Biochemist: The target is the blue (type 1) copper domain-containing protein from Candidatus Nitrosotenuis sp., and the binder is an 80-residue minibinder.
Target sequence: MASDKVTVEMAKGAASNTSCADKCYIPNDVQVKVGGTVTWKNADTAAHTVTSGKDATSDGLFDSGMVMVGKTFSYKFDKAGTYDYYCMVHPWMTGKVTAS
Starting binder: NNDEEIERAEKLFVRVLFESSSDRKVIRYFRELREHYEYQKREVKEHPDDKELRRDFKDTKRLLELMRPALKRRLRRRNQ

Predicted complex (target, then binder):
């Protein structure tokens, strides 16, 4: 069920595939324990962001900046809730974290 | 089509970033994209058969070209 640590991959090809759907961030919908950490790893050849928000609209909770190829961004979810996120440059790339 | 959607998203990104962000954040994103562009430029030479890398490199260059005039306009307005 929920884990203390989860890794999400930004898939190769996601920047050029507007139809990657739930295969842009993999896994697309993850559960982590409250206090747990999600780490995003960029396996694509384009830079991406991990920006909290929905419908390409930031809610200001977290924003990785540009995560370069082969680099990671980690965020600790200290509060229970559901956190939608997306790539600011490639807004078809969306994902969700549930902390419980 | 796919290319049109990507280009529209790039324009939207630039518009939203510049409309909703501080000068510091806009400058940081521009700098980070330039660093990524330089990385991709080296990688394209090392991996000439990687078509996705070449497309992504072209897209990054286009994004920087979109951002540059918007950045100049912002700094001109600030200096008034």
């Amino acid at each position: 069920m929920a884990s203390d640590k989860v890794t999400v991959e930004m898939a190769k090809g996601a920047a050029s595939n507007t139809s990657c759907a739930d295969k842009c961030y993999i896994p697309n919908d993850v559960q982590v324990k409250v206090g747990g950490t999600v780490t995003w790893k960029n396996a694509d050849t384009a830079a991406h962001t991990v920006t909290s928000g929905k419908d390409a609209t930031s809610d200001g909770l977290f924003d990785s900046g540009m995560v370069m190829v082969g680099k990671t961004f980690s965020y600790k979810f200290d509060k229970a809730g559901t956190y939608d996120y997306y790539c600011m440059v490639h807004p078809w790339m969306t994902g969700k974290v549930t902390a419980s | 089509n796919n290319d049109e959607e990507i280009e529209r998203a790039e324009k939207l990104f630039v518009r939203v970033l510049f409309e909703s962000s501080s000068d510091r954040k806009v400058i940081r994103y521009f700098r980070e994209l330039r660093e990524h562009y330089e990385y991709q430029k080296r990688e394209v030479k090392e991996h000439p058969d990687d078509k996705e890398l070449r497309r992504d490199f072209k897209d990054t260059k286009r994004l920087l070209e979109l951002m540059r005039p918007a950045l100049k306009r912002r700094l001109r307005r600030r200096n008034q």
Everything we discuss here, structures and binding effects alike, is computed, and nothing has been measured. The starting binder is the first incumbent. Round one is Y29F, on the binder's helix 2. What happens?

Structural biologist: No real change in predicted affinity, so Y29 stays. In the incumbent, Y29 lies against the target's T49, G65, M66 and M88 and hydrogen-bonds to D63. F29 has no hydroxyl, so that bond goes, and its contacts narrow to M66 and V89. Probably the aromatic ring on M66 matters more than the hydroxyl.

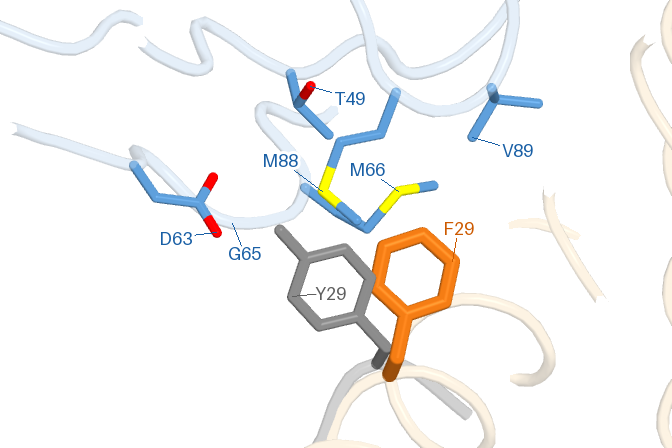
Y29F near target residues D63, M66, M88 and V89, with the old side chain in gray, the new one in orange and the target in blue. The close-ups each come from a single predicted structure, whose polar contacts are dashed; the text counts only contacts that most of the models share.

Biochemist: Next, A9Q, on helix 1. Does a longer, polar side chain alter anything?

Structural biologist: It comes out level with the incumbent in silico, and A9 is kept. A9 touches the target's P91; Q9 reaches both P91 and W92. Elsewhere, binder H36 picks up a hydrogen bond to the backbone of T45, while E5 loses its bond to T18. Those shifts may offset each other.

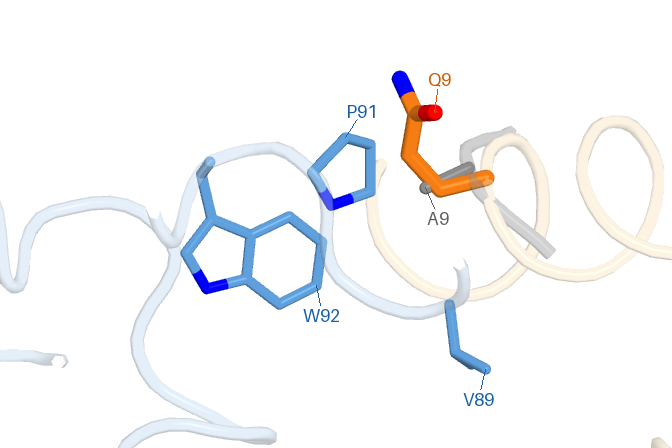
A9Q beside target residues V89, P91 and W92.

Biochemist: Now helix 3: R55Q, which removes a positive charge.

Structural biologist: Computed affinity hardly moves, and R55 remains. R55 rests on the target's S16, and Q55 only grazes it. Nearby, binder E52 shifts away from D44 and onto G13. The likely reading is that so small a contact at the edge carries little weight.

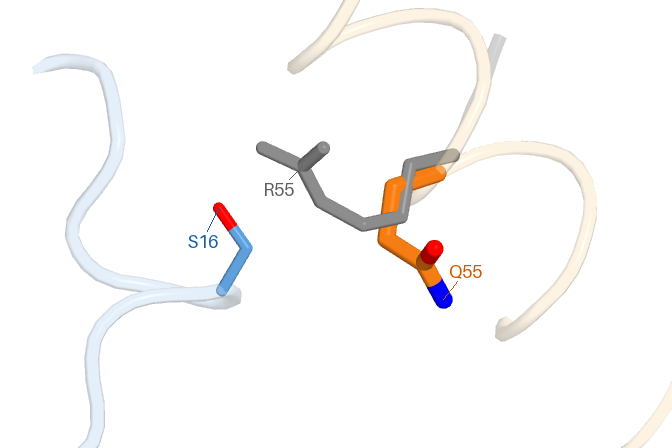
R55Q beside target residue S16.

Biochemist: The following round pairs two helix 1 mutations, E5D and F13H.

Structural biologist: The pair is computed to be strongly unfavorable, and neither is carried forward. In the incumbent, E5 hydrogen-bonds to the target's T18, and F13 sits against M66, M88 and V89. The mutant's pose is too uncertain to read any new contacts. A plausible cause is the more polar H13 replacing a phenylalanine on a hydrophobic patch, but the round doesn't separate the two.

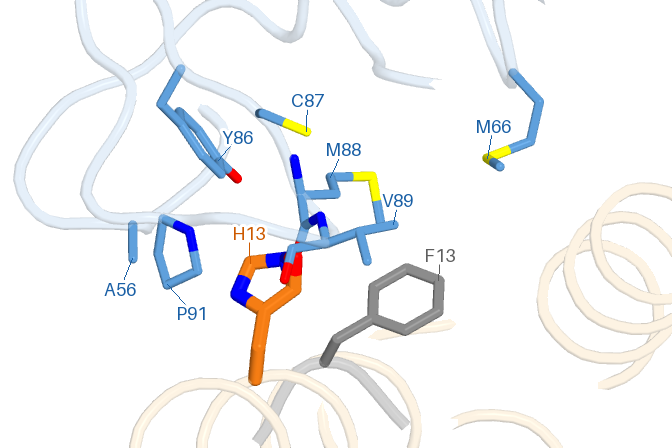
F13H near target residues M66, M88, V89 and P91.

Biochemist: E52I comes next, on helix 3. An acid becomes a branched hydrocarbon.

Structural biologist: This one outperforms the incumbent in silico by a clear margin, so I52 is carried forward. E52 sat close to the target's D44, negative near negative. I52 instead lies against K12 and G13, and H36 gains a hydrogen bond to the backbone of T45. The gain probably comes from trading an ill-placed charge for hydrophobic contact.

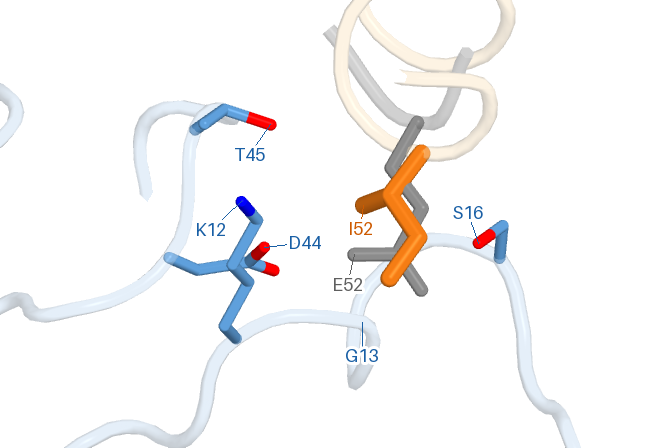
E52I near target residues K12, G13 and D44.

Biochemist: With I52 in the incumbent, the next pair is E5A on helix 1 and R55K on helix 3.

Structural biologist: Together they are neutral in the predictions, so E5 and R55 stay. E5 had a hydrogen bond and close contact with the target's T18; A5 makes only marginal contact with T18 and W92. At position 55, arginine and lysine both just brush S16. Apparently the E5 contact adds little here, though a compensating effect from R55K can't be excluded.

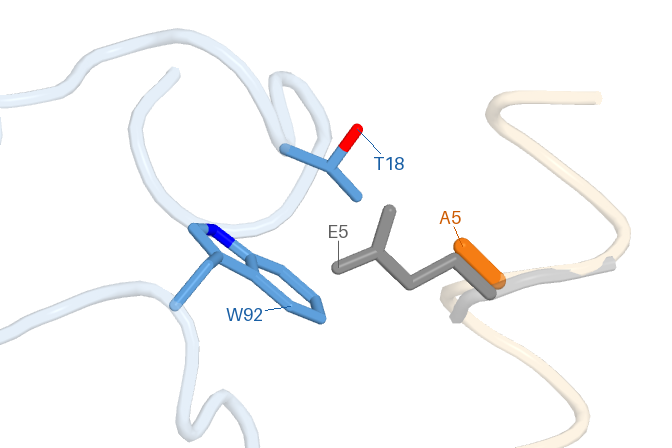
E5A near target residues T18 and W92.

Biochemist: Then F13I on helix 1, together with L53R on helix 3.

Structural biologist: A large predicted loss, and both are dropped. F13 covers the target's M66, M88 and V89; I13 keeps M88 and V89, adds P91 and gives up M66. R53 still touches T45, as L53 did. Binder residues E32, L33 and H36 also each lose a contact. The smaller side chain at 13 and the new charge at 53 are both suspects, and this round can't choose between them.

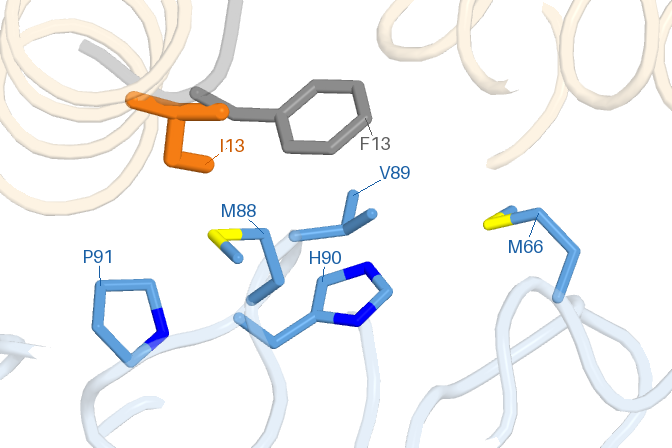
F13I near target residues M66, M88, V89 and P91.

Biochemist: E19K is next, a charge reversal on helix 1.

Structural biologist: Predicted binding is essentially unchanged, and E19 stays. Neither E19 nor K19 has a steady contact with the target. The site is probably too remote for its charge to count.

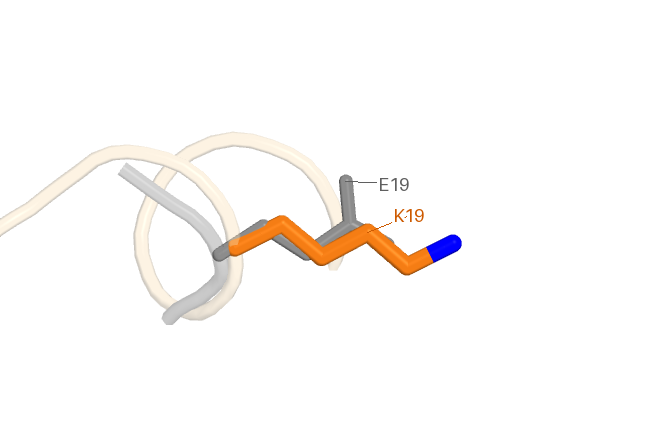
E19K on the binder, with no target residue close enough to be drawn.

Biochemist: Now K25H on helix 2 and L53Y on helix 3, tried together.

Structural biologist: They underperform the incumbent badly in silico, so K25 and L53 are retained. K25 forms a salt bridge with the target's D63, whereas H25 has only a glancing contact there. Y53 still meets T45, as L53 did. F13 also loses M66, and D56 loses its hydrogen bond to the backbone of A46. The weakened charge pairing may contribute, but the bulkier Y53 could be at fault too.

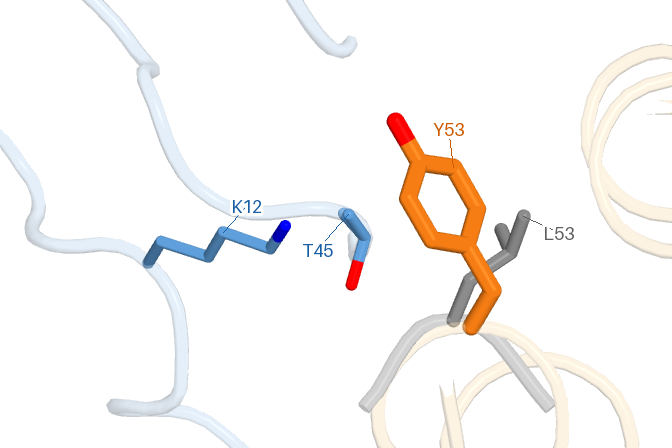
L53Y near target residues K12 and T45.

Biochemist: E32D, on helix 2, keeps the charge and shortens the side chain.

Structural biologist: It makes no meaningful difference to computed affinity, and E32 is kept. E32 touches the target's M66 and M68 and hydrogen-bonds to the backbone of M66. The shorter D32 holds on to M66 alone. Presumably those extra contacts are worth little.

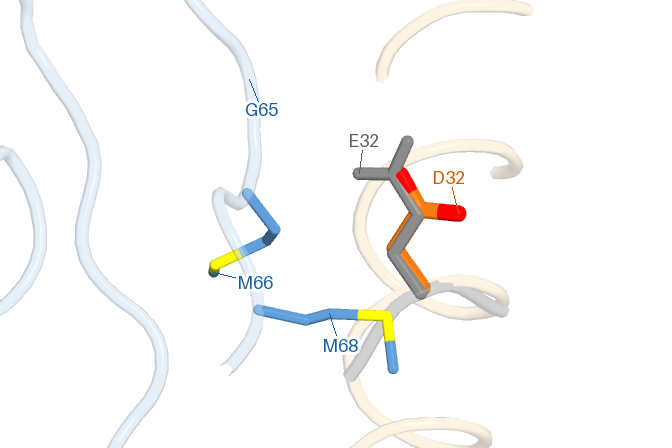
E32D near target residues G65, M66 and M68.

Biochemist: Two more on helix 2, as a pair: L33F and H36L.

Structural biologist: The pair is expected to enhance affinity, a plain gain, and both are carried forward. L33 touched only the target's M66; F33 covers M66 and V89. H36 gave hydrogen bonds to the backbone of T45 and A47 and touched A46, A47, M68 and V69, while L36 keeps just A46 and A47. F13 loses M66, and Y29 loses G65 and its bond to D63. More hydrophobic surface on a hydrophobic patch may outweigh the lost polar contacts, though neither mutation is credited alone.

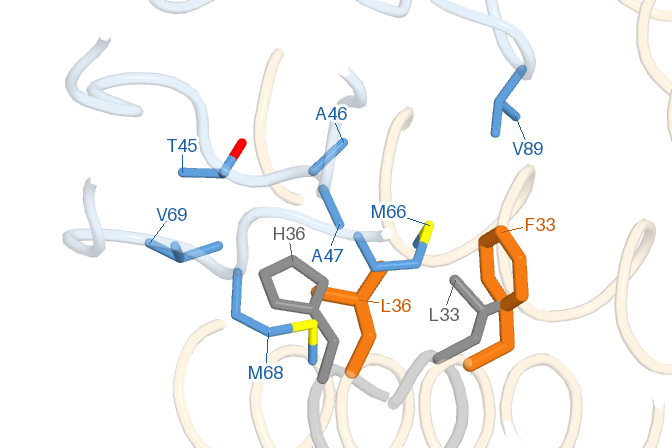
L33F and H36L near target residues A46, A47, M66 and V89.

Biochemist: The incumbent now has F33, L36 and I52. Against it, E32D returns with Y37L, both on helix 2.

Structural biologist: Predicted affinity holds steady, so E32 and Y37 stay. E32 now touches only the target's M66, and D32 does the same. Neither Y37 nor L37 has a steady target contact. With the contacts so alike, a level result is unsurprising.

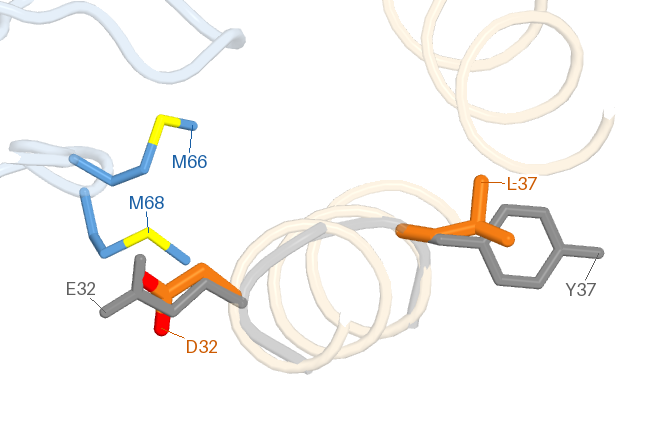
E32D and Y37L near target residues M66 and M68.

Biochemist: Y29F is tried again, this time beside F33 and L36.

Structural biologist: Again it matches the incumbent in silico, and Y29 remains. Y29 now touches only the target's M66 and has no bond to D63 left to lose. F29 touches M66 and M88. The ring seems to be what counts, with or without its hydroxyl.

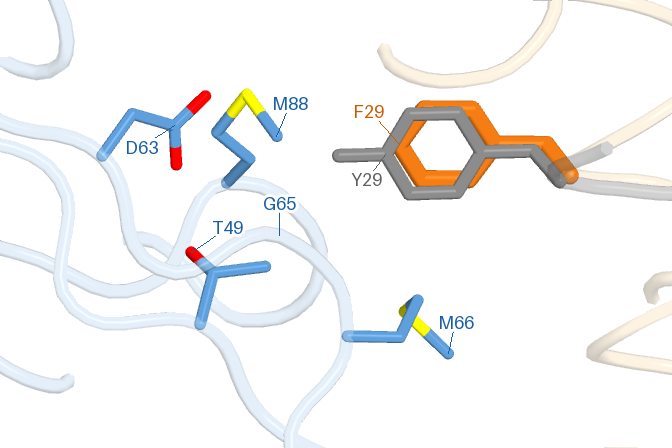
Y29F near target residues D63, M66 and M88.

Biochemist: Back to helix 3 with I52Q, polar but uncharged.

Structural biologist: A clear predicted loss, so I52 stays. I52 lies against the target's K12 and G13. Q52 keeps G13 and gains a hydrogen bond to S16, but gives up K12. The new bond evidently doesn't repay the lost hydrophobic contact.

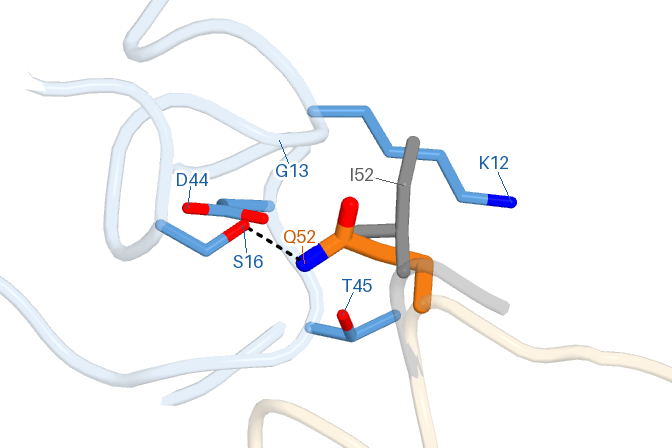
I52Q near target residues K12, G13 and S16.

Biochemist: Now E32D by itself, on the current incumbent.

Structural biologist: No shift in the predictions, and E32 is kept. Glutamate and aspartate both contact the target's M66 here. One methylene group more or less seems not to matter at this spot.

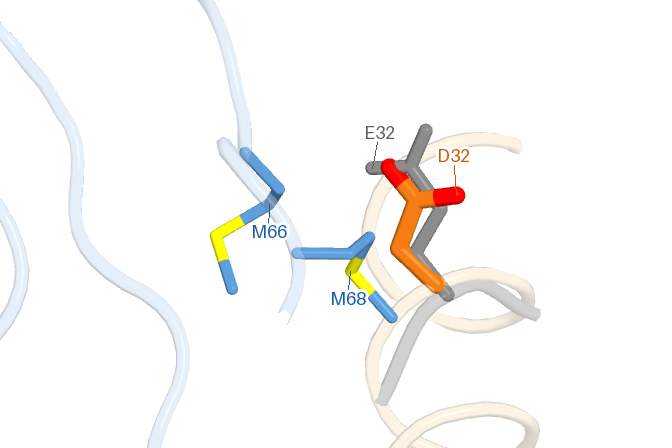
E32D near target residues M66 and M68.

Biochemist: Next come Y29Q on helix 2 and I52L on helix 3, together.

Structural biologist: The pair is computed to be unfavorable, a plain loss, and neither is kept. Y29 had close contact with the target's M66, which Q29 only skims. L52 touches K12 and G13, just as I52 did. That points toward the polar Q29, but contacts alone don't clear I52L, since a change of shape might also cost something.

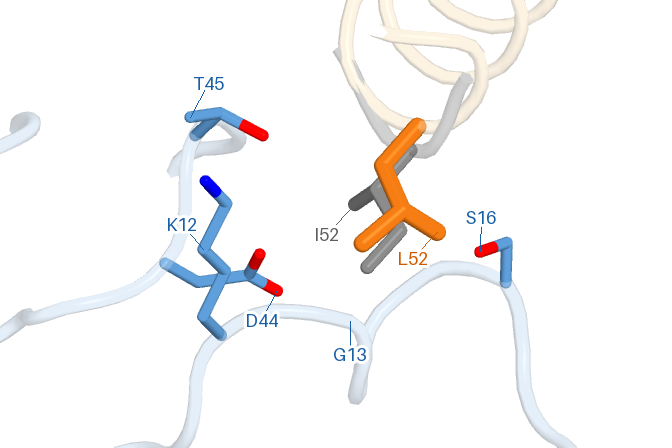
I52L near target residues K12, G13 and D44.

Biochemist: Y29F and E32D, both on helix 2, are now combined.

Structural biologist: Still nothing to separate them from the incumbent in predicted affinity, so Y29 and E32 stay. F29 contacts the target's M66 and M88, where Y29 had M66 alone; D32 stays on M66 as E32 did. N2 loses its packing against T18. Both replacements keep the character of the originals, which probably explains the tie.

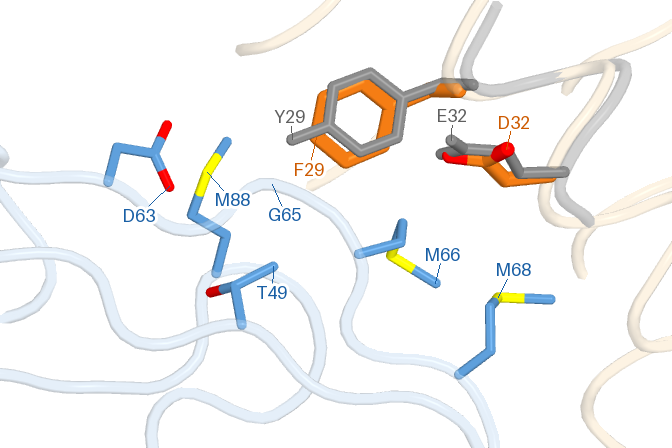
Y29F and E32D near target residues M66, M68 and M88.

Biochemist: And E5Q on helix 1 with Y29M on helix 2?

Structural biologist: Level in silico, and both original residues remain. Q5 keeps the hydrogen bond and close contact that E5 has with the target's T18, so the negative charge seems dispensable. M29 still covers M66, as Y29 did.

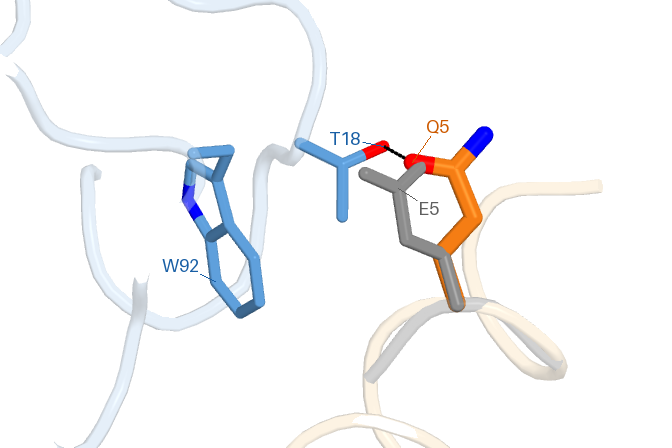
E5Q near target residues T18 and W92.

Biochemist: Then I52R, which puts a positive charge on helix 3.

Structural biologist: It is expected to reduce affinity plainly, so I52 stays. R52 still touches the target's K12 and G13, but now sets positive near positive at K12. D50 loses its salt bridge with K12, and D56 loses its contact with A46. Charge repulsion is the likely reason.

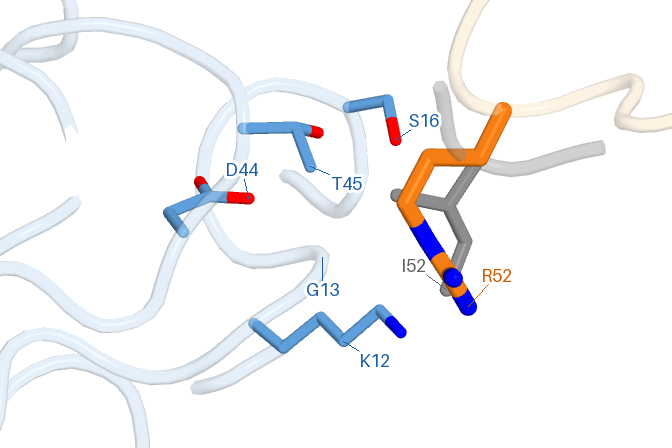
I52R near target residues K12, G13 and D44.

Biochemist: Where does that leave the incumbent?

Structural biologist: The overall best is the starting binder with L33F, H36L and E52I, and its predicted gain over the start is large.
Final binder: NNDEEIERAEKLFVRVLFESSSDRKVIRYFREFRELYEYQKREVKEHPDDKILRRDFKDTKRLLELMRPALKRRLRRRNQ

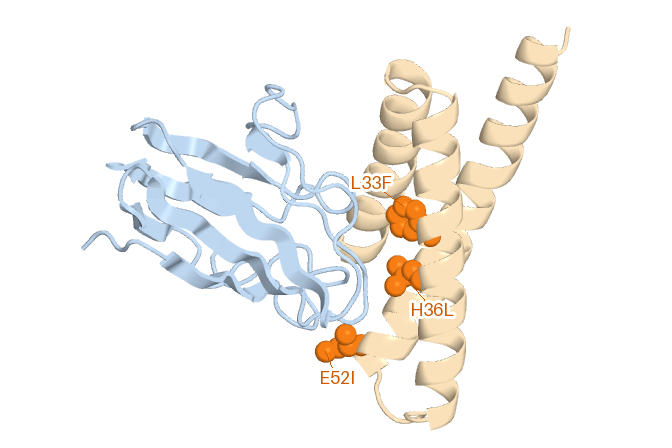
The whole final complex, with the target in pale blue, the binder in pale orange and the side chains that differ from the start as orange spheres.

Biochemist: So what does this target want from a binder?

Structural biologist: The predictions favor hydrophobic side chains over its methionine, valine and alanine surface. F33 and L36 serve there, though they were only tested together. F13 looks worth keeping: histidine and isoleucine both appeared in pairs with large predicted losses, never alone. Position 29 accepts tyrosine or phenylalanine, and methionine in a pair, while glutamine is doubtful.

Beside K12 and G13, position 52 favors isoleucine. Glutamate, glutamine and arginine all do worse there, and leucine is unresolved. Avoid a positive charge next to K12, and be wary of a negative one near D44. Keep L53 and K25 as a precaution, since their replacements came only in badly losing pairs; even so, the final model no longer shows K25's salt bridge with D63.

Other positions are forgiving. E32 can be aspartate, and position 5 tolerated alanine and glutamine, each within a pair. Changes at 9, 19, 37 and 55 did little, so they are poor places to look for predicted gains. N2, I6, Q40 and D50 also contact the target in the final model, but no round changed them, so their importance remains open.